Mutating an antibody against an XRE family transcriptional regulator

The antibody covered a mostly helical surface of an XRE family transcriptional regulator from Chitinophagaceae. Its light chain lay along the target's first helix, its heavy CDR-H3 draped over the following loop and reached a helix near the C-terminus, and both chains met at an exposed phenylalanine. All structures and binding effects described here were computed, and none was measured.

Target sequence: MNKEKRQKLIKQMIDKGDITLFKEIFDFYDITPVILHLKTNHATLTSHINNPSRLRMGKIISIADYFGVDDFKMITIVYNQIQAERKSKRRK

Starting antibody: VH: QVQLLESGGGLVQPGRSLRLSCAASGFTLSDYAMHWVRQPPGKGLEWVSGSNSDGSLTVYADSVKGRFTISRDSAKNSLHLQMNSLRVEDTALYYCAKSKLKDLNPYRILGLFAIWGQGTMVTVSS VL: AIRMTQSPSSLSASVGDRVTITCRASQSIDLFLNWYQQKPGKAPNLLIYAADKLQSGVPSRFSGSGSGTDFTLTISSLQPEDFATYYCQQSDDTPFTFGGGTKVEIK

In silico complex, binder last:
Amino acid sequence: MNKEKRQKLIKQMIDKGDITLFKEIFDFYDITPVILHLKTNHATLTSHINNPSRLRMGKIISIADYFGVDDFKMITIVYNQIQAERKSKRRK
Amino acid sequence: QVQLLESGGGLVQPGRSLRLSCAASGFTLSDYAMHWVRQPPGKGLEWVSGSNSDGSLTVYADSVKGRFTISRDSAKNSLHLQMNSLRVEDTALYYCAKSKLKDLNPYRILGLFAIWGQGTMVTVSS
Amino acid sequence: AIRMTQSPSSLSASVGDRVTITCRASQSIDLFLNWYQQKPGKAPNLLIYAADKLQSGVPSRFSGSGSGTDFTLTISSLQPEDFATYYCQQSDDTPFTFGGGTKVEIK
Repeated sequence: MNKEKRQKLIKQMIDKGDITLFKEIFDFYDITPVILHLKTNHATLTSHINNPSRLRMGKIISIADYFGVDDFKMITIVYNQIQAERKSKRRK
Repeated sequence: QVQLLESGGGLVQPGRSLRLSCAASGFTLSDYAMHWVRQPPGKGLEWVSGSNSDGSLTVYADSVKGRFTISRDSAKNSLHLQMNSLRVEDTALYYCAKSKLKDLNPYRILGLFAIWGQGTMVTVSS
Repeated sequence: AIRMTQSPSSLSASVGDRVTITCRASQSIDLFLNWYQQKPGKAPNLLIYAADKLQSGVPSRFSGSGSGTDFTLTISSLQPEDFATYYCQQSDDTPFTFGGGTKVEIK
């Protein structure tokens, strides 16, 4: 499957509401093209995927642009993951 | 680690009821869409019902609509299927299935069945 | 409901053979097509999702392709543990529907 079809899949899944957490994107999409787009490295992006509270707004918007997703939707899925992790800690 | 264990199957006469249970371990059931899928002996798979994570949206196959009710018990971390007015054609092995992704969308149920239980057999016969 | 037509219903093959199974949807389901493997007496296991993504732990001899209405599962070199029944399933819209299954038997 080519890169364009994979990007379109991510957009469709976010728009449909199938993907609601930032890390879930990477169950369906390889990290390497995103690393190149953000001009970062594997360790840094992996860290942000696992702890997205460290993502700056500019990076979030750049990822939204890469997938063709509305900025607010991308911000929401980042926020959802932060909140899900906070909720998990409170249950303990 | 992540496991689903179905129970409550058995032999019943047509028109009677059964309640199936699915005990989840290794994850919080209320974070995921959950499903029942059945398989008649020697036949293929048929999706029966699904529930979003908080139970606010439930959907059913036409063949069971009005007779079956999917529900959750968050205290027991379990999924249930109340089956009323059972018919011979409901005879099947009933599987519980967990969606792959967390479900935070109240308006959609993800139908990607990542983890399955081993099933509980329901036989409807005179 | 979206009808899923799977072909063939069964096939016989030898270890090392290339096996191809097809699945056709009655309307476009984009990339929302999943494949499951079921061994006798066992629950189904998710094999491929989103048409071509391998589930964790699935050997690379399994591959999926297609979009829209026509999809293919390929096993590049059949192994003894691959003798099973394979189901396609659409996850585009409820009711979620499966193909009729393809039983892969040893020749």

Numbering runs sequentially along each chain. Antibody residues are marked heavy or light, and the residues they contact belong to the target. Each mutant was made from the best design so far and compared with it, and mutations were discarded unless noted as kept.

Mutant 1. Heavy Arg108Tyr replaced a CDR-H3 arginine that formed a salt bridge with Asp18 and lay against the like-charged Lys16. Predicted binding was much weaker. The mutant could not be placed confidently on the target, so its contacts were unknown. Tyrosine cannot supply a positive charge to Asp18, a loss that probably outweighed any relief from repulsion by Lys16.

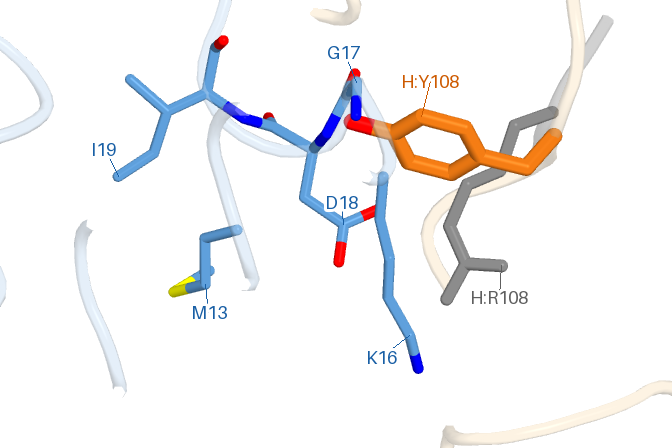
Heavy Arg108Tyr is overlaid on the earlier pose near target Lys16 and Asp18, with the old side chain gray, the new one orange and target residues blue. Only one of the repeated predictions is pictured each time, with dashes for its possible hydrogen bonds; a bond that most other predictions lack is treated as absent in the text.

Mutant 2. Light Tyr49His changed a framework residue that hydrogen-bonded to the backbone of Asp27 and packed against Asp27 and Phe28. The mutation was predicted to be strongly deleterious, and no reliable pose emerged. The shorter, more polar histidine may have been unable to reach that backbone while covering the phenylalanine.

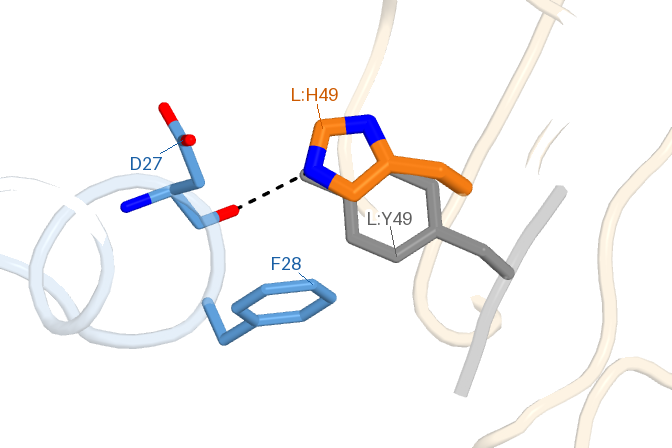
Light Tyr49His is shown with target Asp27 and Phe28.

Mutant 3. Heavy Leu101Ile swapped isomers at a CDR-H3 position touching Ile19, Glu24 and Phe28. Predicted binding weakened, and the arrangement of the complex became uncertain. Isoleucine is similarly hydrophobic but branches closer to the backbone, so shape probably mattered here.

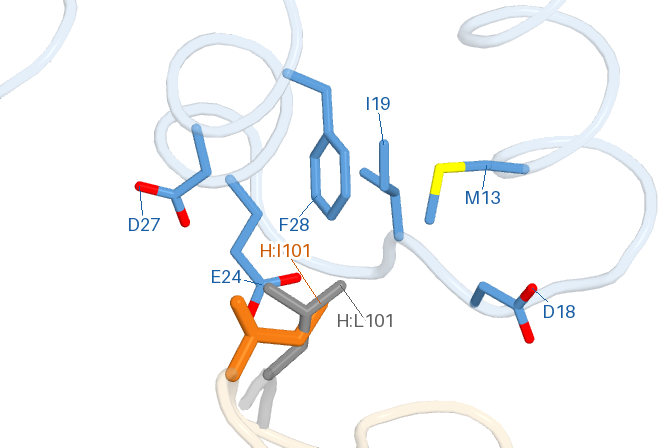
Heavy Leu101Ile is laid onto the earlier pose near target Ile19, Glu24 and Phe28.

Mutant 4. Heavy Lys100Gln removed the charge from a CDR-H3 residue resting against Asp27. The result was far weaker predicted binding, without a dependable pose. Although the lysine had formed no salt bridge to the target, its charge may have complemented the acidic patch around Asp27.

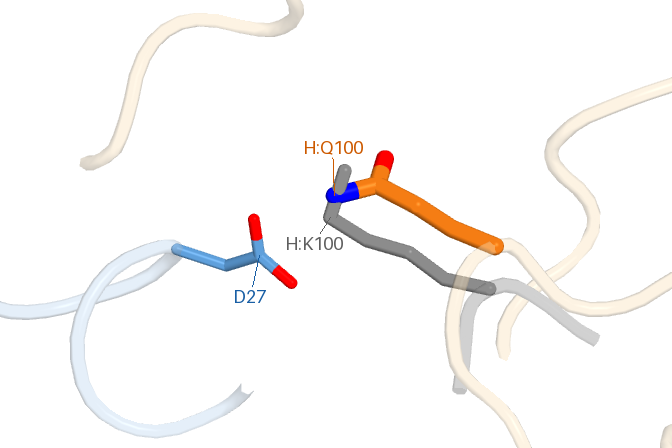
Heavy Lys100Gln is superimposed on the earlier pose beside target Asp27.

Mutant 5. Light Asp92Pro replaced a CDR-L3 aspartate that formed a salt bridge with Lys16. This was predicted to be deleterious, and the antibody's placement was unresolved. Proline removes the charge but also restricts the backbone and lacks an amide hydrogen, so it may have distorted the loop.

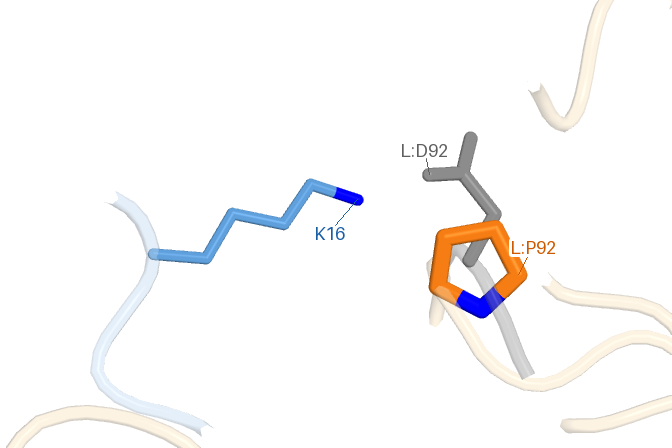
Light Asp92Pro is overlaid on the earlier pose next to target Lys16.

Mutant 6. Heavy Arg108Lys was combined with light Leu31Arg/Phe32Leu. The arginine had paired with Asp18, while in CDR-L1 the leucine had touched Met1 and Leu9, and the phenylalanine Met13 and Lys16. Predicted binding was much weaker, with no trustworthy pose. Adding charge and removing a ring beside a hydrophobic helix face could have hurt, as could shortening the partner of Asp18, but these effects could not be separated.

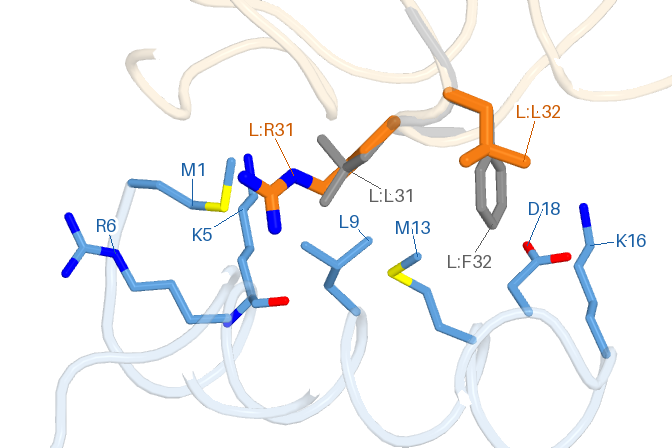
Light Leu31Arg/Phe32Leu is laid onto the earlier pose near target Met1, Leu9, Met13 and Lys16.

Mutant 7. Heavy Lys102Phe altered a CDR-H3 residue that packed against Leu21 and used its backbone to hydrogen-bond to Thr20 and Glu24. Predicted binding became much stronger, and the mutation was kept. Phenylalanine preserved those contacts, while heavy Asn105 gained a hydrogen bond to the Gly17 backbone and heavy Leu101 lost touch with Ile19. An aromatic ring probably suited the hydrophobic Leu21 better than a flexible, charged chain had.

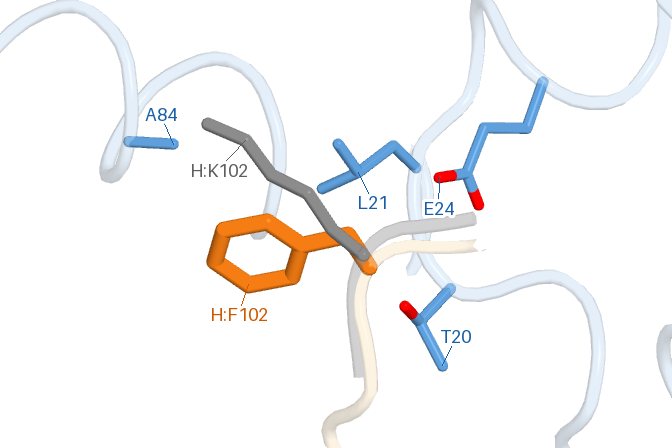
Heavy Lys102Phe is shown with target Thr20, Leu21, Glu24 and Ala84.

Mutant 8. Light Asp92Tyr put an aromatic ring in place of the aspartate paired with Lys16. It was predicted to be beneficial and joined heavy Phe102 in the best design so far. The tyrosine only grazed Gln12 and Lys16, so its contacts did not explain the gain. The salt bridge was evidently dispensable, suggesting that the earlier trouble with proline came from the backbone.

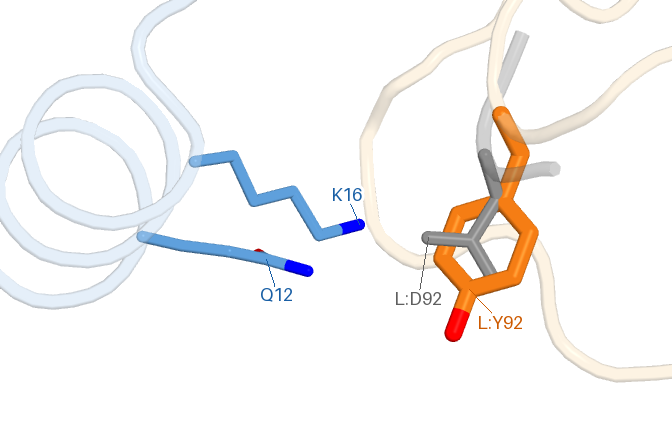
Light Asp92Tyr is shown beside target Gln12 and Lys16.

Mutant 9. Light Lys53Ile replaced a CDR-L2 lysine that packed against Arg6 and Phe28 and formed a salt bridge with target Asp30. Predicted binding was essentially unchanged, and the mutation was set aside. Isoleucine retained the packing. Losing the attraction to Asp30 may have been offset by ending the repulsion from Arg6.

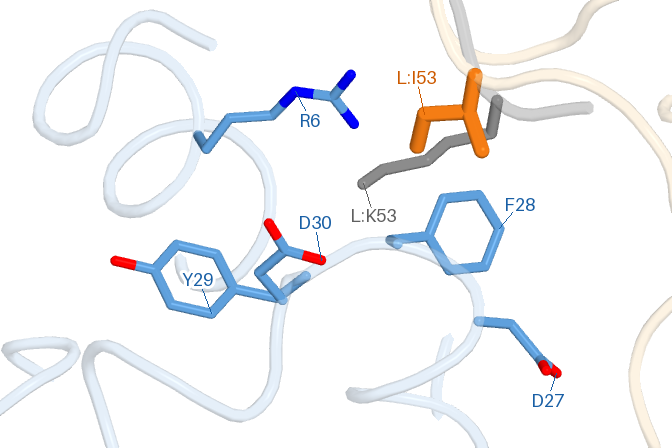
Light Lys53Ile is shown with target Arg6, Phe28 and Asp30.

Mutant 10. Heavy Phe102Lys/Leu112Pro came together with light Tyr92Lys. The phenylalanine had bonded to Thr20 and Glu24 through its backbone and touched Leu21 and Ala84, the leucine had rested on Phe28, and the tyrosine had brushed Gln12 and Lys16. The combination was predicted to be strongly deleterious. The antibody shifted, and neither new heavy residue held a steady target contact, although light Lys92 formed a salt bridge with Asp18. Reversing the gain at heavy position 102 probably contributed, and proline may have bent CDR-H3, but the share of each mutation was unknown.

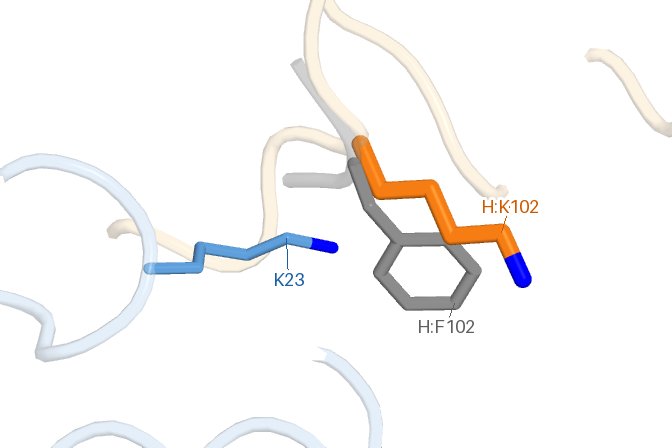
Heavy Phe102Lys is shown near target Lys23, with the earlier antibody laid onto the new pose.

Mutant 11. Heavy Asp31Gly was joined by light Phe32Trp/Asp52Glu. The heavy aspartate had paired with Arg91, the phenylalanine had packed against Leu9, Gln12 and Met13, and the light aspartate had touched Met1 and paired with Arg6. Predicted binding was far weaker, and no convincing complex was obtained. A lost salt bridge, an oversized ring or a lengthened acidic side chain could each have been responsible.

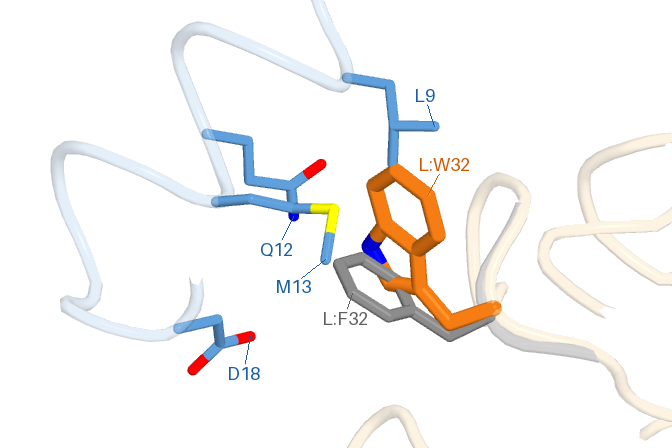
Light Phe32Trp is overlaid on the earlier pose near target Leu9, Gln12 and Met13.

Mutant 12. Heavy Leu104Phe enlarged a CDR-H3 side chain lying against Thr20 and Asn80. Much weaker binding was predicted. Yet phenylalanine retained that packing, reached Leu21 and added a hydrogen bond from its backbone to Thr20. The contacts did not account for the loss, though accommodating the rigid ring may have strained the loop.

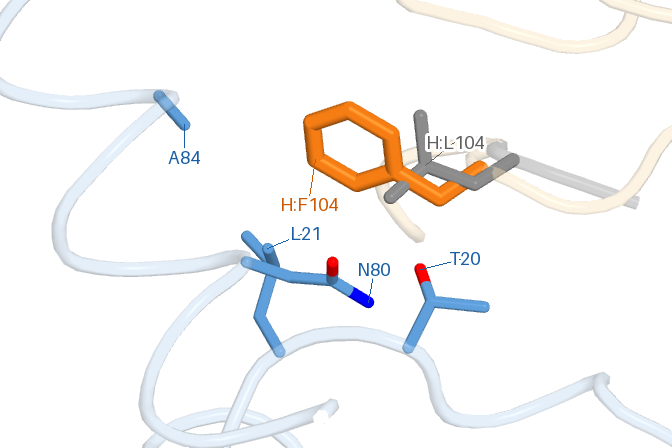
Heavy Leu104Phe is shown among target Thr20, Leu21, Asn80 and Ala84.

Mutant 13. Heavy Asp103Asn/Leu110Thr was combined with light Lys53Ile. The aspartate had no steady target contact, the leucine had touched Asp18, and the lysine had contacted Arg6, Phe28 and Asp30. Predicted binding was stronger, and all three mutations were kept. Heavy Asn103 remained out of steady contact, heavy Thr110 stayed against Asp18, and light Ile53 packed against Arg6 and Phe28. Heavy Arg108 gained a hydrogen bond to the Lys16 backbone, while heavy Asn105 lost its bonds to the backbones of Lys16 and Gly17. Because light Lys53Ile alone had been predicted to be neutral, the gain probably involved one or both heavy mutations, perhaps by placing a smaller, polar neighbor beside Asp18.

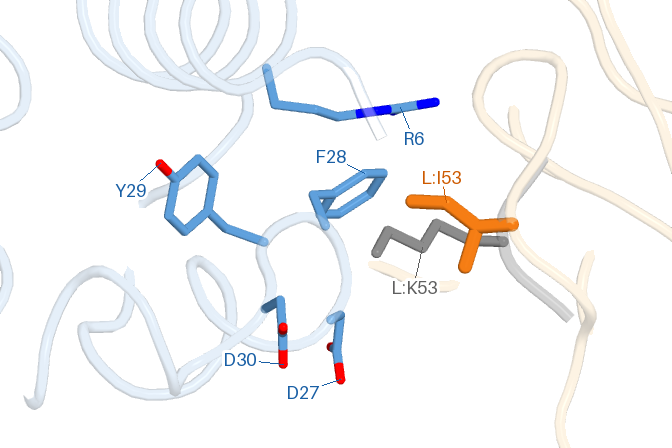
Light Lys53Ile is drawn in this combined mutant with target Arg6, Phe28 and Asp30.

Mutant 14. Heavy Asn105Tyr changed a CDR-H3 residue that now only packed against Gly17. The mutation was predicted to be neutral. Tyrosine retained that contact, reached Thr20 and hydrogen-bonded to Asn80. These additions may have merely repaid the cost of fixing a larger side chain in place.

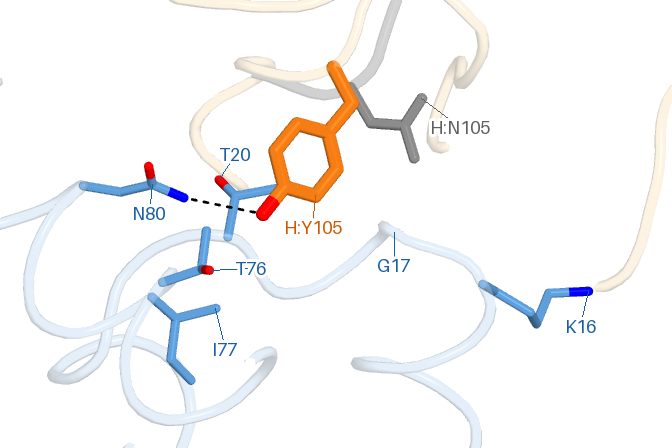
Heavy Asn105Tyr is shown with target Gly17, Thr20 and Asn80.

Mutant 15. Light Asp93Glu lengthened a CDR-L3 residue with no steady target contact. Predicted binding stayed about the same. Glutamate likewise made no lasting contact, as might be expected when the same charge is retained away from the interface.

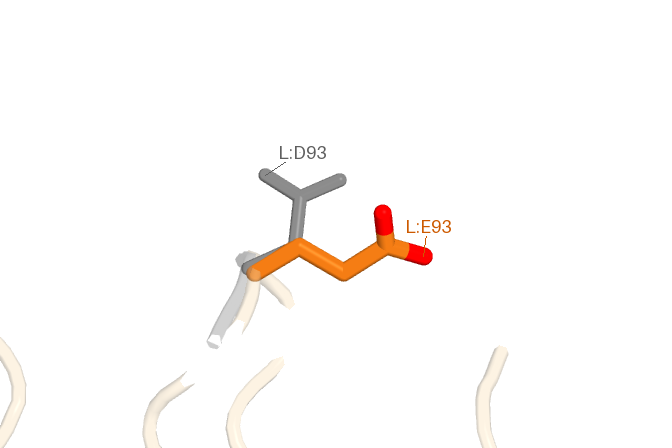
Light Asp93Glu is shown with no target residue close enough to draw.

Mutant 16. Light Phe96Tyr added a hydroxyl to another CDR-L3 residue without a steady target contact. This too was predicted to be neutral. Tyrosine made none either, and small changes elsewhere, including added light-chain packing on Gln12 and Lys16 and loss of the hydrogen bond from heavy Arg108 to Lys16, may have balanced out.

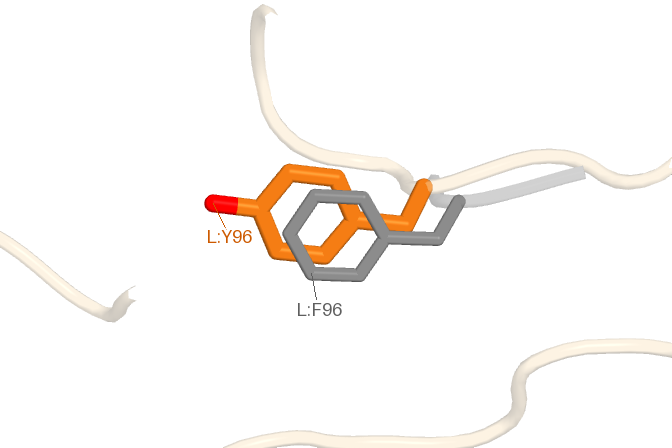
Light Phe96Tyr is shown without target residues, as none lay near enough.

The best design overall was mutant 13, carrying heavy Lys102Phe/Asp103Asn/Leu110Thr and light Lys53Ile/Asp92Tyr. Its predicted binding was much stronger than that of the starting antibody, and its interface was modelled with confidence.

Final antibody: VH: QVQLLESGGGLVQPGRSLRLSCAASGFTLSDYAMHWVRQPPGKGLEWVSGSNSDGSLTVYADSVKGRFTISRDSAKNSLHLQMNSLRVEDTALYYCAKSKLFNLNPYRITGLFAIWGQGTMVTVSS VL: AIRMTQSPSSLSASVGDRVTITCRASQSIDLFLNWYQQKPGKAPNLLIYAADILQSGVPSRFSGSGSGTDFTLTISSLQPEDFATYYCQQSYDTPFTFGGGTKVEIK

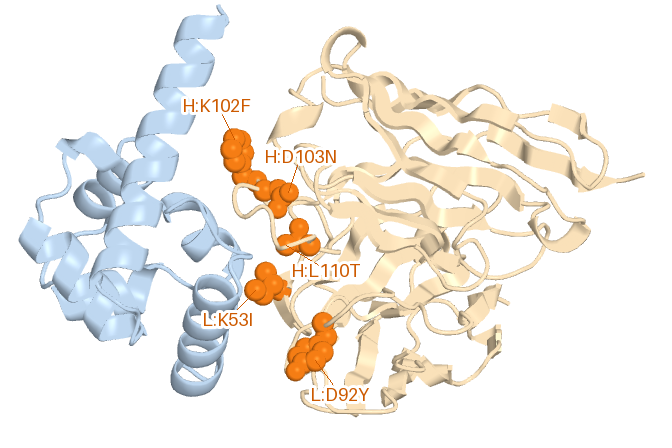
The whole final complex is shown with the target pale blue, the antibody pale orange and side chains that differ from the start as orange spheres.

For this target, the predictions favored an interface carried by CDR-H3, with phenylalanine at heavy 102 against Leu21, leucines at heavy 101 and 104, lysine at heavy 100 beside Asp27, and arginine at heavy 108 paired with Asp18. On the light chain, they favored Tyr49 spanning Asp27 and Phe28, and tyrosine over aspartate or proline at position 92. Light Leu31 and Phe32 on the first helix, light Asp52 beside Arg6 and heavy Leu112 on Phe28 also seemed worth preserving, although they were changed only in combinations. Heavy 105 and light 53, 93 and 96 tolerated the substitutions tried. The predictions argued against removing the positive charges at heavy 100 and 108, shortening light Tyr49, putting proline in the contacting loops, and reshaping or enlarging the leucines at heavy 101 and 104, even when doing so added contacts.